# Reading a minibinder's interface with an acyl carrier protein

Target, an acyl carrier protein from Actinomycetes: MERFGIDELITLLRECAGEDESAALSGGDILDAEFEELGYDSLALFNTVNRIERDYRVRLPDHVVDEARTPRALIRAVSERLAEPA

Starting binder, 92 residues: SIKEELEKLANSDLSEEEKDKLAREFQKKYYNHPEFRELREKAMQNPRFRRFIESLKKKYPGVDLSDEKKLYAMILKNFPDTMLNLYDRIFN

Co-folded model of the target and the binder:
Amino acid sequence: MERFGIDELITLLRECAGEDESAALSGGDILDAEFEELGYDSLALFNTVNRIERDYRVRLPDHVVDEARTPRALIRAVSERLAEPA
Amino acid sequence: SIKEELEKLANSDLSEEEKDKLAREFQKKYYNHPEFRELREKAMQNPRFRRFIESLKKKYPGVDLSDEKKLYAMILKNFPDTMLNLYDRIFN
Repeated sequence: MERFGIDELITLLRECAGEDESAALSGGDILDAEFEELGYDSLALFNTVNRIERDYRVRLPDHVVDEARTPRALIRAVSERLAEPA
Repeated sequence: SIKEELEKLANSDLSEEEKDKLAREFQKKYYNHPEFRELREKAMQNPRFRRFIESLKKKYPGVDLSDEKKLYAMILKNFPDTMLNLYDRIFN
């Protein structure tokens, strides 16, 4: 079973949003900072969620971008789907 | 299939002018193509894609994105990875 954590999320955020926003990801504990505070708008989050679903072969809830406003919340949502039986 | 053409649009080596040109050419050639029409029909019924459209309308209020051709022209030019991902979800 694959695992999804903060390192994996940071990698995808850097790929989906660009280097300028990546500097905020290096600044320490970001798990509870809102994505908007880190410089990521809803469109960047949609791109990131789409990559997660393709890379990990999971289906996240349709409202995940509105409900998972922090890295911790998104990691939890992805991990819950990875733990479900096929 | 249109997947190969969508992959060309997602090529990060293109200039903004080349992206705009390829997006317009894709739409001229494939907007009414049966595969792309089916993609658009299923996409417009997908709740997450509709939320994506809402976010686009909020970010770009000066563009009439209620016009479906204008909507897909913007998406093909600026968000081709979204279209490619949607293609994979619908046809794979």

The site is largely helical. It includes the target's hydrophobic Leu43 and Phe46, polar Asn47 and Asn50, acidic Asp41, Glu53, Asp62 and Asp66, and basic Arg51, Arg54 and Arg59. Every structure and outcome here is computed, and nothing rests on a binding measurement.

Each step makes substitutions in the binder and is compared with the reference, the best design so far.

## Step 1

Q: Binder Leu56 rests on target Leu43, and binder Arg89 pairs with target Glu53 near target Arg59. True or false: Leu56→Ile with Arg89→Ile is predicted to cost binding.

A: False; predicted binding is about the same, and the reference stays. Ile56 still meets Leu43, while Ile89 lies against target Arg59. Relief from like-charge repulsion may offset the lost salt bridge.

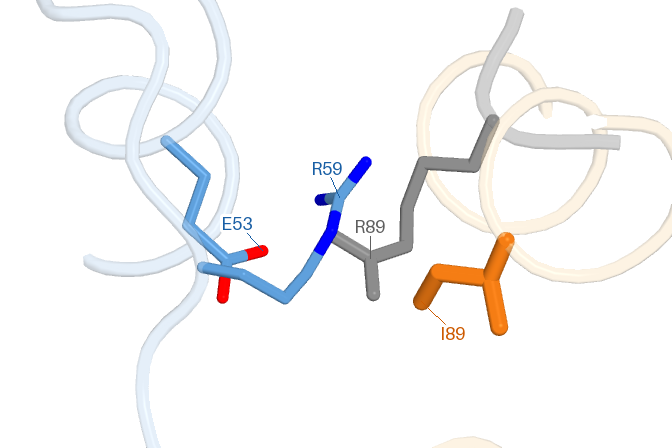
Arg89→Ile beside target Glu53 and Arg59, with the old side chain gray, the new one orange and target residues blue. These views use one predicted model apiece and draw its polar contacts as dashes; only those that persist from model to model count as bonds in the text.

## Step 2

Q: Binder Arg48 lies on target Phe46 and pairs with Glu53; binder Leu56 touches target Leu43. How would you characterise the impact of Arg48→His with Leu56→Lys?

A: The modelled bound state is destabilised, and no reliable pose emerges. Histidine probably cannot replace the salt bridge, and lysine brings charge to a hydrophobic contact. Either could be responsible.

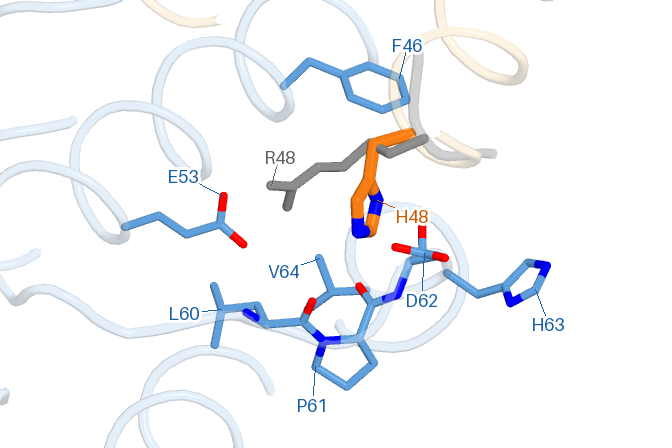
Arg48→His, laid onto the earlier design's pose, near target Phe46, Glu53 and Asp62.

## Step 3

Q: Binder Ser55 and Lys59 both touch target Leu43, and the lysine pairs with target Asp41. Do Ser55→Leu and Lys59→Arg help or harm?

A: They help predicted binding greatly, and this becomes the reference. Leu55 spreads across target Ser42, Leu43 and Phe46, plausibly burying more hydrophobic surface. Binder Arg59 keeps the lysine's partners. The credit belongs to the pair.

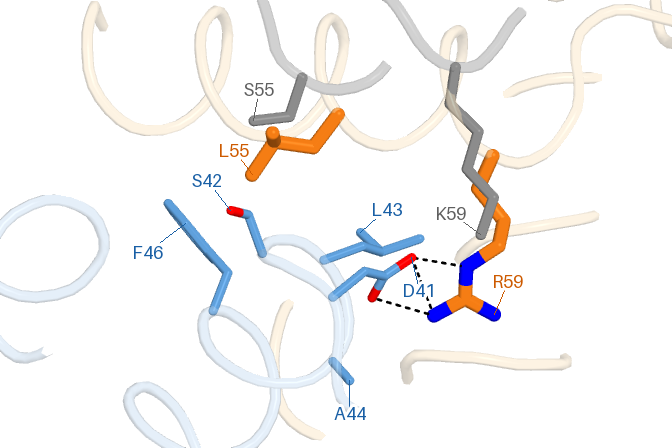
Ser55→Leu and Lys59→Arg with target Asp41, Ser42, Leu43 and Phe46.

## Step 4

Q: Binder Phe52 covers target Leu43 and Phe46, while binder Arg89 contacts target Glu53 and Arg59. Will Phe52→Gln with Arg89→Glu let the binder engage more strongly?

A: No, less strongly, by prediction. Gln52 keeps Leu43 but loses Phe46, and Glu89 gives up the Glu53 salt bridge and only grazes target Arg59. Reduced hydrophobic cover and the charge reversal may both matter.

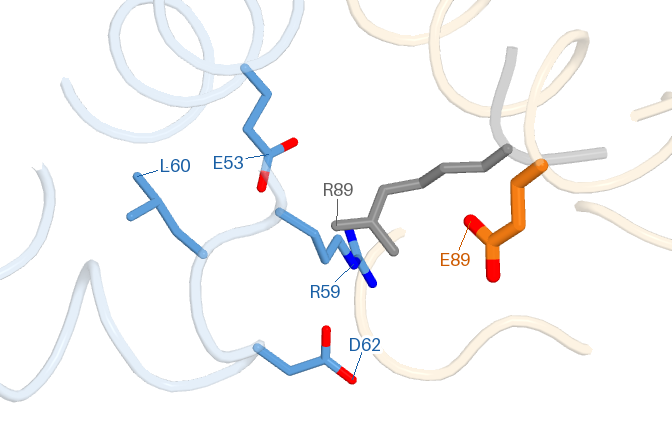
Arg89→Glu near target Glu53, Arg59 and Asp62.

## Step 5

Q: Binder Arg51 pairs with target Asp66. Binder Asn85 hydrogen-bonds to target Glu53 and the Asn50 backbone, and touches Arg54. Is the binder worse after Arg51→His with Asn85→Leu?

A: Yes, it is predicted to bind far worse, with no dependable pose. Leucine's side chain cannot hydrogen-bond, and histidine is short and mostly neutral, so two polar anchors probably go together.

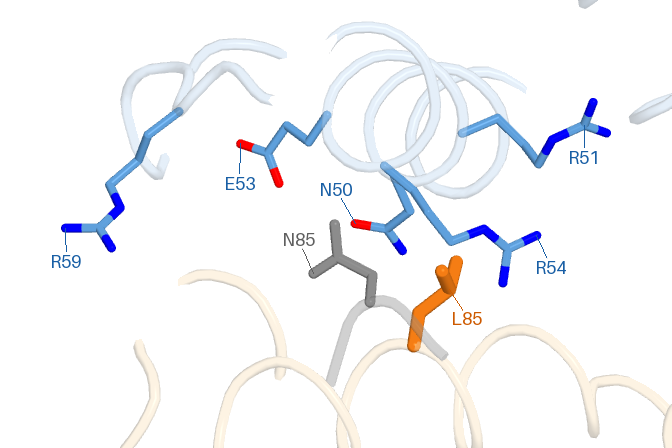
Asn85→Leu among target Asn50, Glu53 and Arg54.

## Step 6

Q: Binder Leu56 touches target Leu43, and Phe79, in a binder loop, touches target Leu43 and Asn47. True or false: Leu56→Gly with Phe79→Leu would cost binding.

A: True, much predicted binding is lost, and the pose becomes uncertain. Both substitutions remove bulk around Leu43, and glycine may also loosen the binder's helix 4.

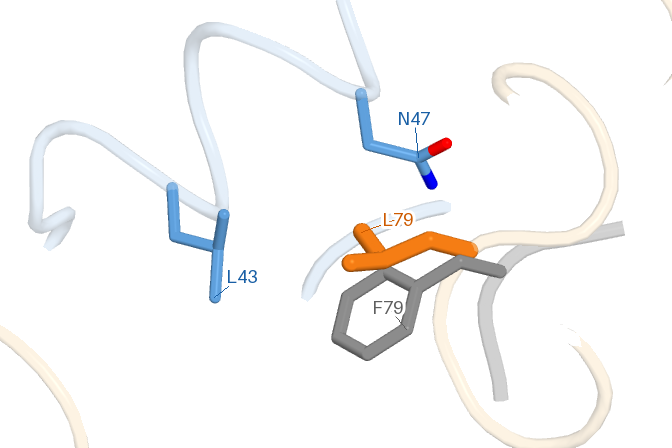
Phe79→Leu beside target Leu43 and Asn47.

## Step 7

Q: Binder Arg48 now contacts target Phe46 and Asn50 and pairs with Glu53 and Asp62. Binder Leu84 leans on target Arg54. What do Arg48→Glu and Leu84→Phe do to the bound state?

A: They destabilise it in the model. Glu48 still touches Phe46, but loses its salt bridges and puts negative charge beside Asp62. Phe84 keeps the Arg54 contact, so the charge reversal is the likelier cause.

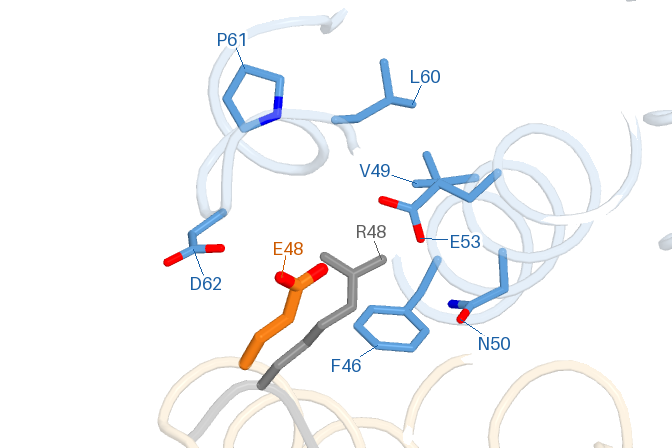
Arg48→Glu near target Phe46, Glu53 and Asp62.

## Step 8

Q: Binder Ile2 has no steady target contact, while binder Arg59 pairs with target Asp41 and touches Leu43. Plainly, does Ile2→Leu with Arg59→Lys help or harm?

A: It harms predicted binding. Leu2 makes no steady contact either, and Lys59 keeps the same partners. Elsewhere, binder Leu55 loses target Phe46 and binder Thr82 loses its hydrogen bond to target Asn47. Arginine may seat the interface better, though position 2 could contribute.

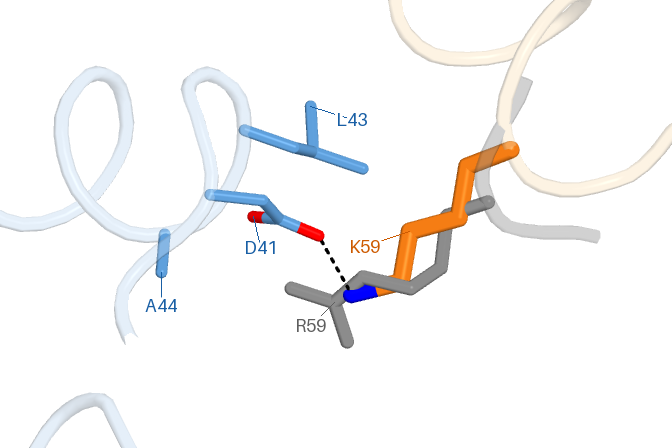
Arg59→Lys with target Asp41 and Leu43.

## Step 9

Q: Binder Leu56 sits against target Leu43, and binder Asp88 only brushes target Arg54 and Arg59. Will Leu56→Gly with Asp88→Ser strengthen engagement?

A: No, predicted engagement is far weaker, and no pose can be trusted. Gly56 has now appeared in two such variants, making it the main suspect, although serine also removes a charge near two arginines.

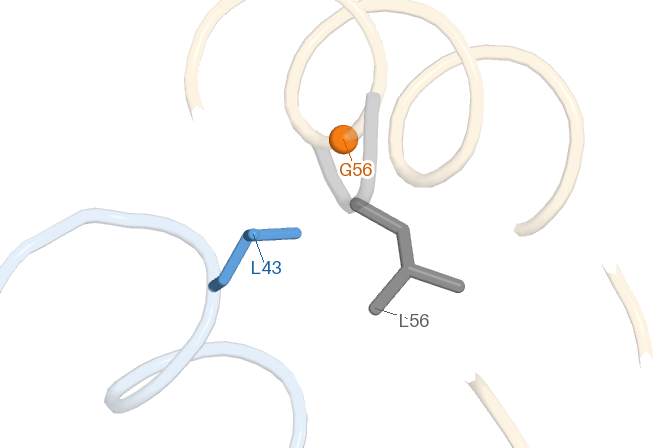
Leu56→Gly beside target Leu43.

## Step 10

Q: Binder Leu55 spans target Ser42, Leu43 and Phe46, and binder Arg59 meets target Asp41 and Leu43. Does Leu55→Ala with Arg59→Lys make a worse binder than the reference?

A: Yes, it is expected to bind worse. Ala55 scarcely reaches Ser42 and Leu43 and misses Phe46, while Lys59 keeps its partners. Lost packing is a plausible cause, but Lys59 also accompanied the decline in step 8, so alanine's share is unclear.

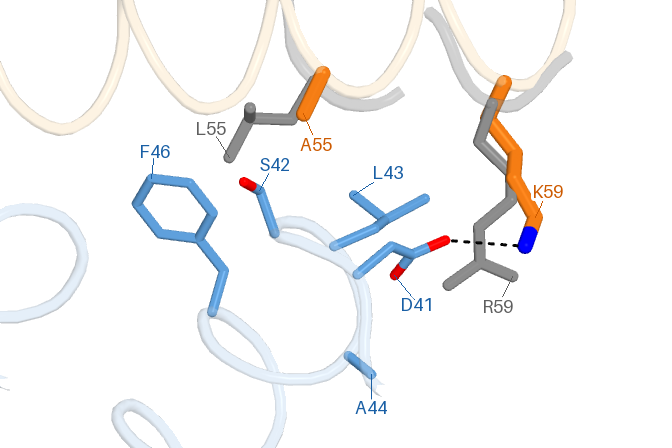
Leu55→Ala and Arg59→Lys facing target Asp41, Ser42, Leu43 and Phe46.

## Step 11

Q: Binder Ser12 just skims target Glu15, and binder Phe79 contacts target Leu43 and Asn47. True or false: Ser12→Asn with Phe79→Thr would cost binding.

A: True, predicted binding drops. Asn12 gains a hydrogen bond to target Arg51, but Thr79 touches only Asn47, and binder Thr82 loses its bond to that residue. The new bond apparently cannot make up for these losses.

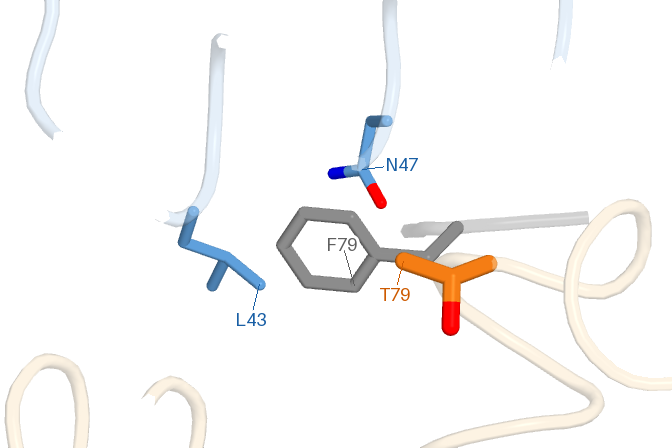
Phe79→Thr near target Leu43 and Asn47.

## Step 12

Q: Binder Arg51 pairs with target Asp66, and binder Asp81 with target Arg51 and Arg54. How would you characterise the impact of Arg51→Ser with Asp81→Glu?

A: The computed bound state is strongly destabilised. Ser51 has no lasting target contact, and Glu81 keeps target Arg51 but loses Arg54. Broken salt bridges at separate parts of the site are the likely cost.

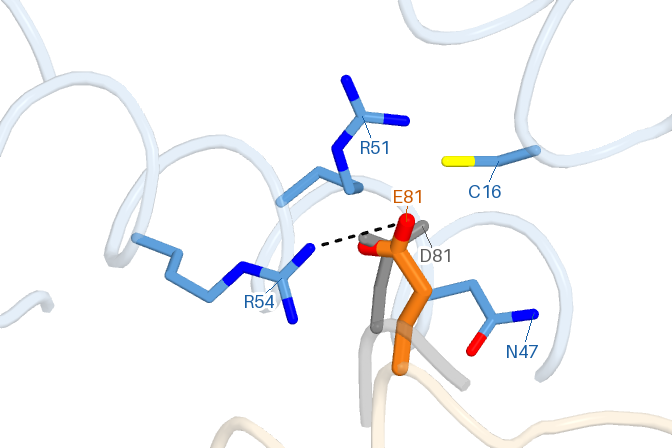
Asp81→Glu with target Arg51 and Arg54.

## Step 13

Q: Binder Asn11 makes no steady target contact, and binder Phe52 lies on target Leu43 and Phe46. Does Asn11→Arg with Phe52→Tyr help or harm?

A: It helps predicted binding, and the reference takes both substitutions. Tyr52 keeps the ring's contacts and adds packing and a hydrogen bond with target Asn47. Binder Arg59 also gains a bond to the target's Ala17 backbone. Arg11 makes no steady contact, so tyrosine, which suits this border between hydrophobic and polar surface, is the likelier contributor.

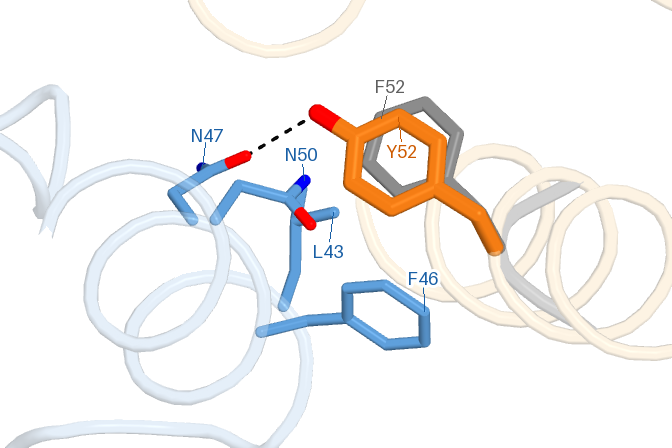
Phe52→Tyr among target Leu43, Phe46 and Asn47.

## Step 14

Q: Binder Gln27 has no regular partner on the target, and binder Leu56 touches target Leu43. Will Gln27→Leu with Leu56→Val let the binder engage more strongly?

A: No, the prediction is weaker engagement. Leu27 gains no partner and Val56 still touches Leu43, so the contacts do not explain the drop. Valine's smaller size and poorer fit to helices are possibilities.

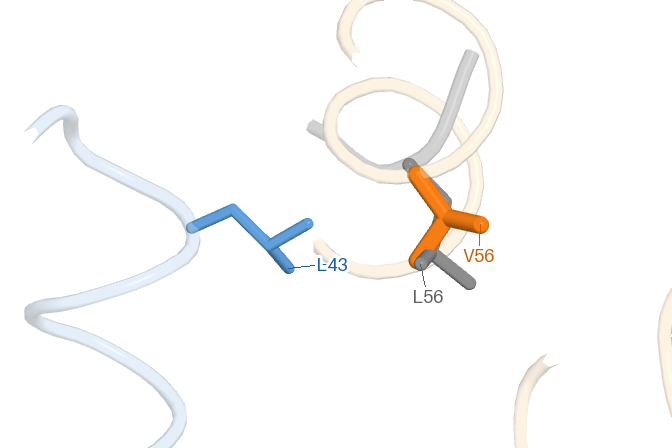
Leu56→Val beside target Leu43.

## Step 15

Q: Binder Phe79 now rests on target Asn47, while binder Arg89 pairs with target Glu53 and Asp62 and touches target Arg59. Is the binder worse after Phe79→Thr with Arg89→Lys?

A: Yes, far worse in the model. Thr79 hardly reaches Asn47, binder Tyr52 stops packing there, and Lys89 keeps only Asp62. Since Ile89 was tolerated in step 1, thinner packing around Asn47 may matter more than the lost salt bridge.

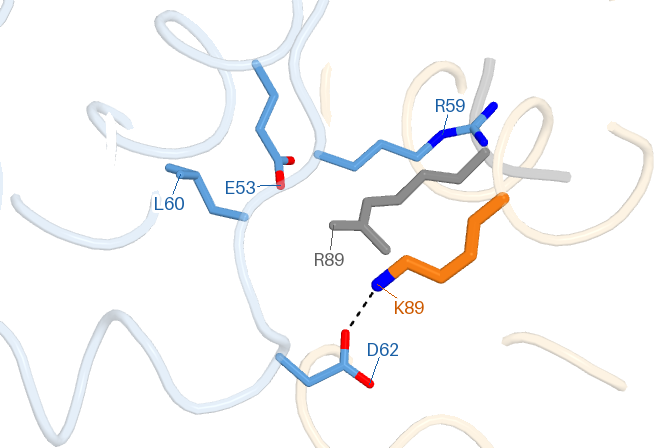
Arg89→Lys near target Glu53, Arg59 and Asp62.

## Step 16

Q: Neither Gln27 nor Leu86 of the binder steadily touches the target. True or false: Gln27→Leu with Leu86→Phe would cost binding.

A: False; predicted binding improves, and this becomes the reference. Phe86 reaches target Phe46, and binder Phe79 regains target Leu43. Leu27 still has no steady contact, so the added aromatic packing is the more probable reason.

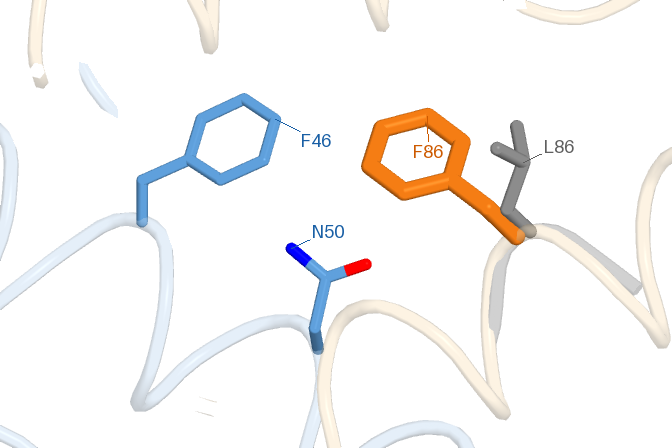
Leu86→Phe with target Phe46 and Asn50.

## What this target wants

The best design carries Asn11→Arg, Gln27→Leu, Phe52→Tyr, Ser55→Leu, Lys59→Arg and Leu86→Phe. It is predicted to bind far better than the start, with a confidently modelled interface.

Its sequence: SIKEELEKLARSDLSEEEKDKLAREFLKKYYNHPEFRELREKAMQNPRFRRYIELLKKRYPGVDLSDEKKLYAMILKNFPDTMLNFYDRIFN

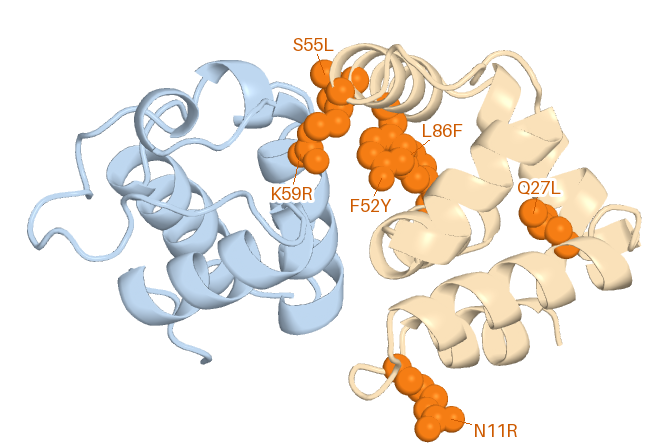
The final complex, with the target pale blue, the binder pale orange and side chains that differ from the start as orange spheres.

The predictions favor generous hydrophobic cover over target Leu43 and Phe46, supplied by binder Tyr52, Leu55, Leu56, Phe79 and Phe86. Beside that patch, they favor hydrogen-bonding side chains: binder Tyr52 and Thr82 for target Asn47, and binder Asn85 for target Asn50 and Glu53.

Around the rim, they favor complementary charge. Binder Arg48 pairs with target Glu53 and Asp62, binder Arg51 with target Asp66, and binder Arg59 with target Asp41. Binder Asp81 faces target Arg51 and Arg54, the latter shared with binder Asp88. Arginine is retained at binder position 89, though isoleucine was tolerated early on.

The predictions disfavor smaller side chains at binder positions 55, 56 and 79, charge at 56, glutamine at 52, leucine at 85, and replacing arginine at 48, 51 or 59. Because every substitution came with a partner, each of these preferences remains an inference.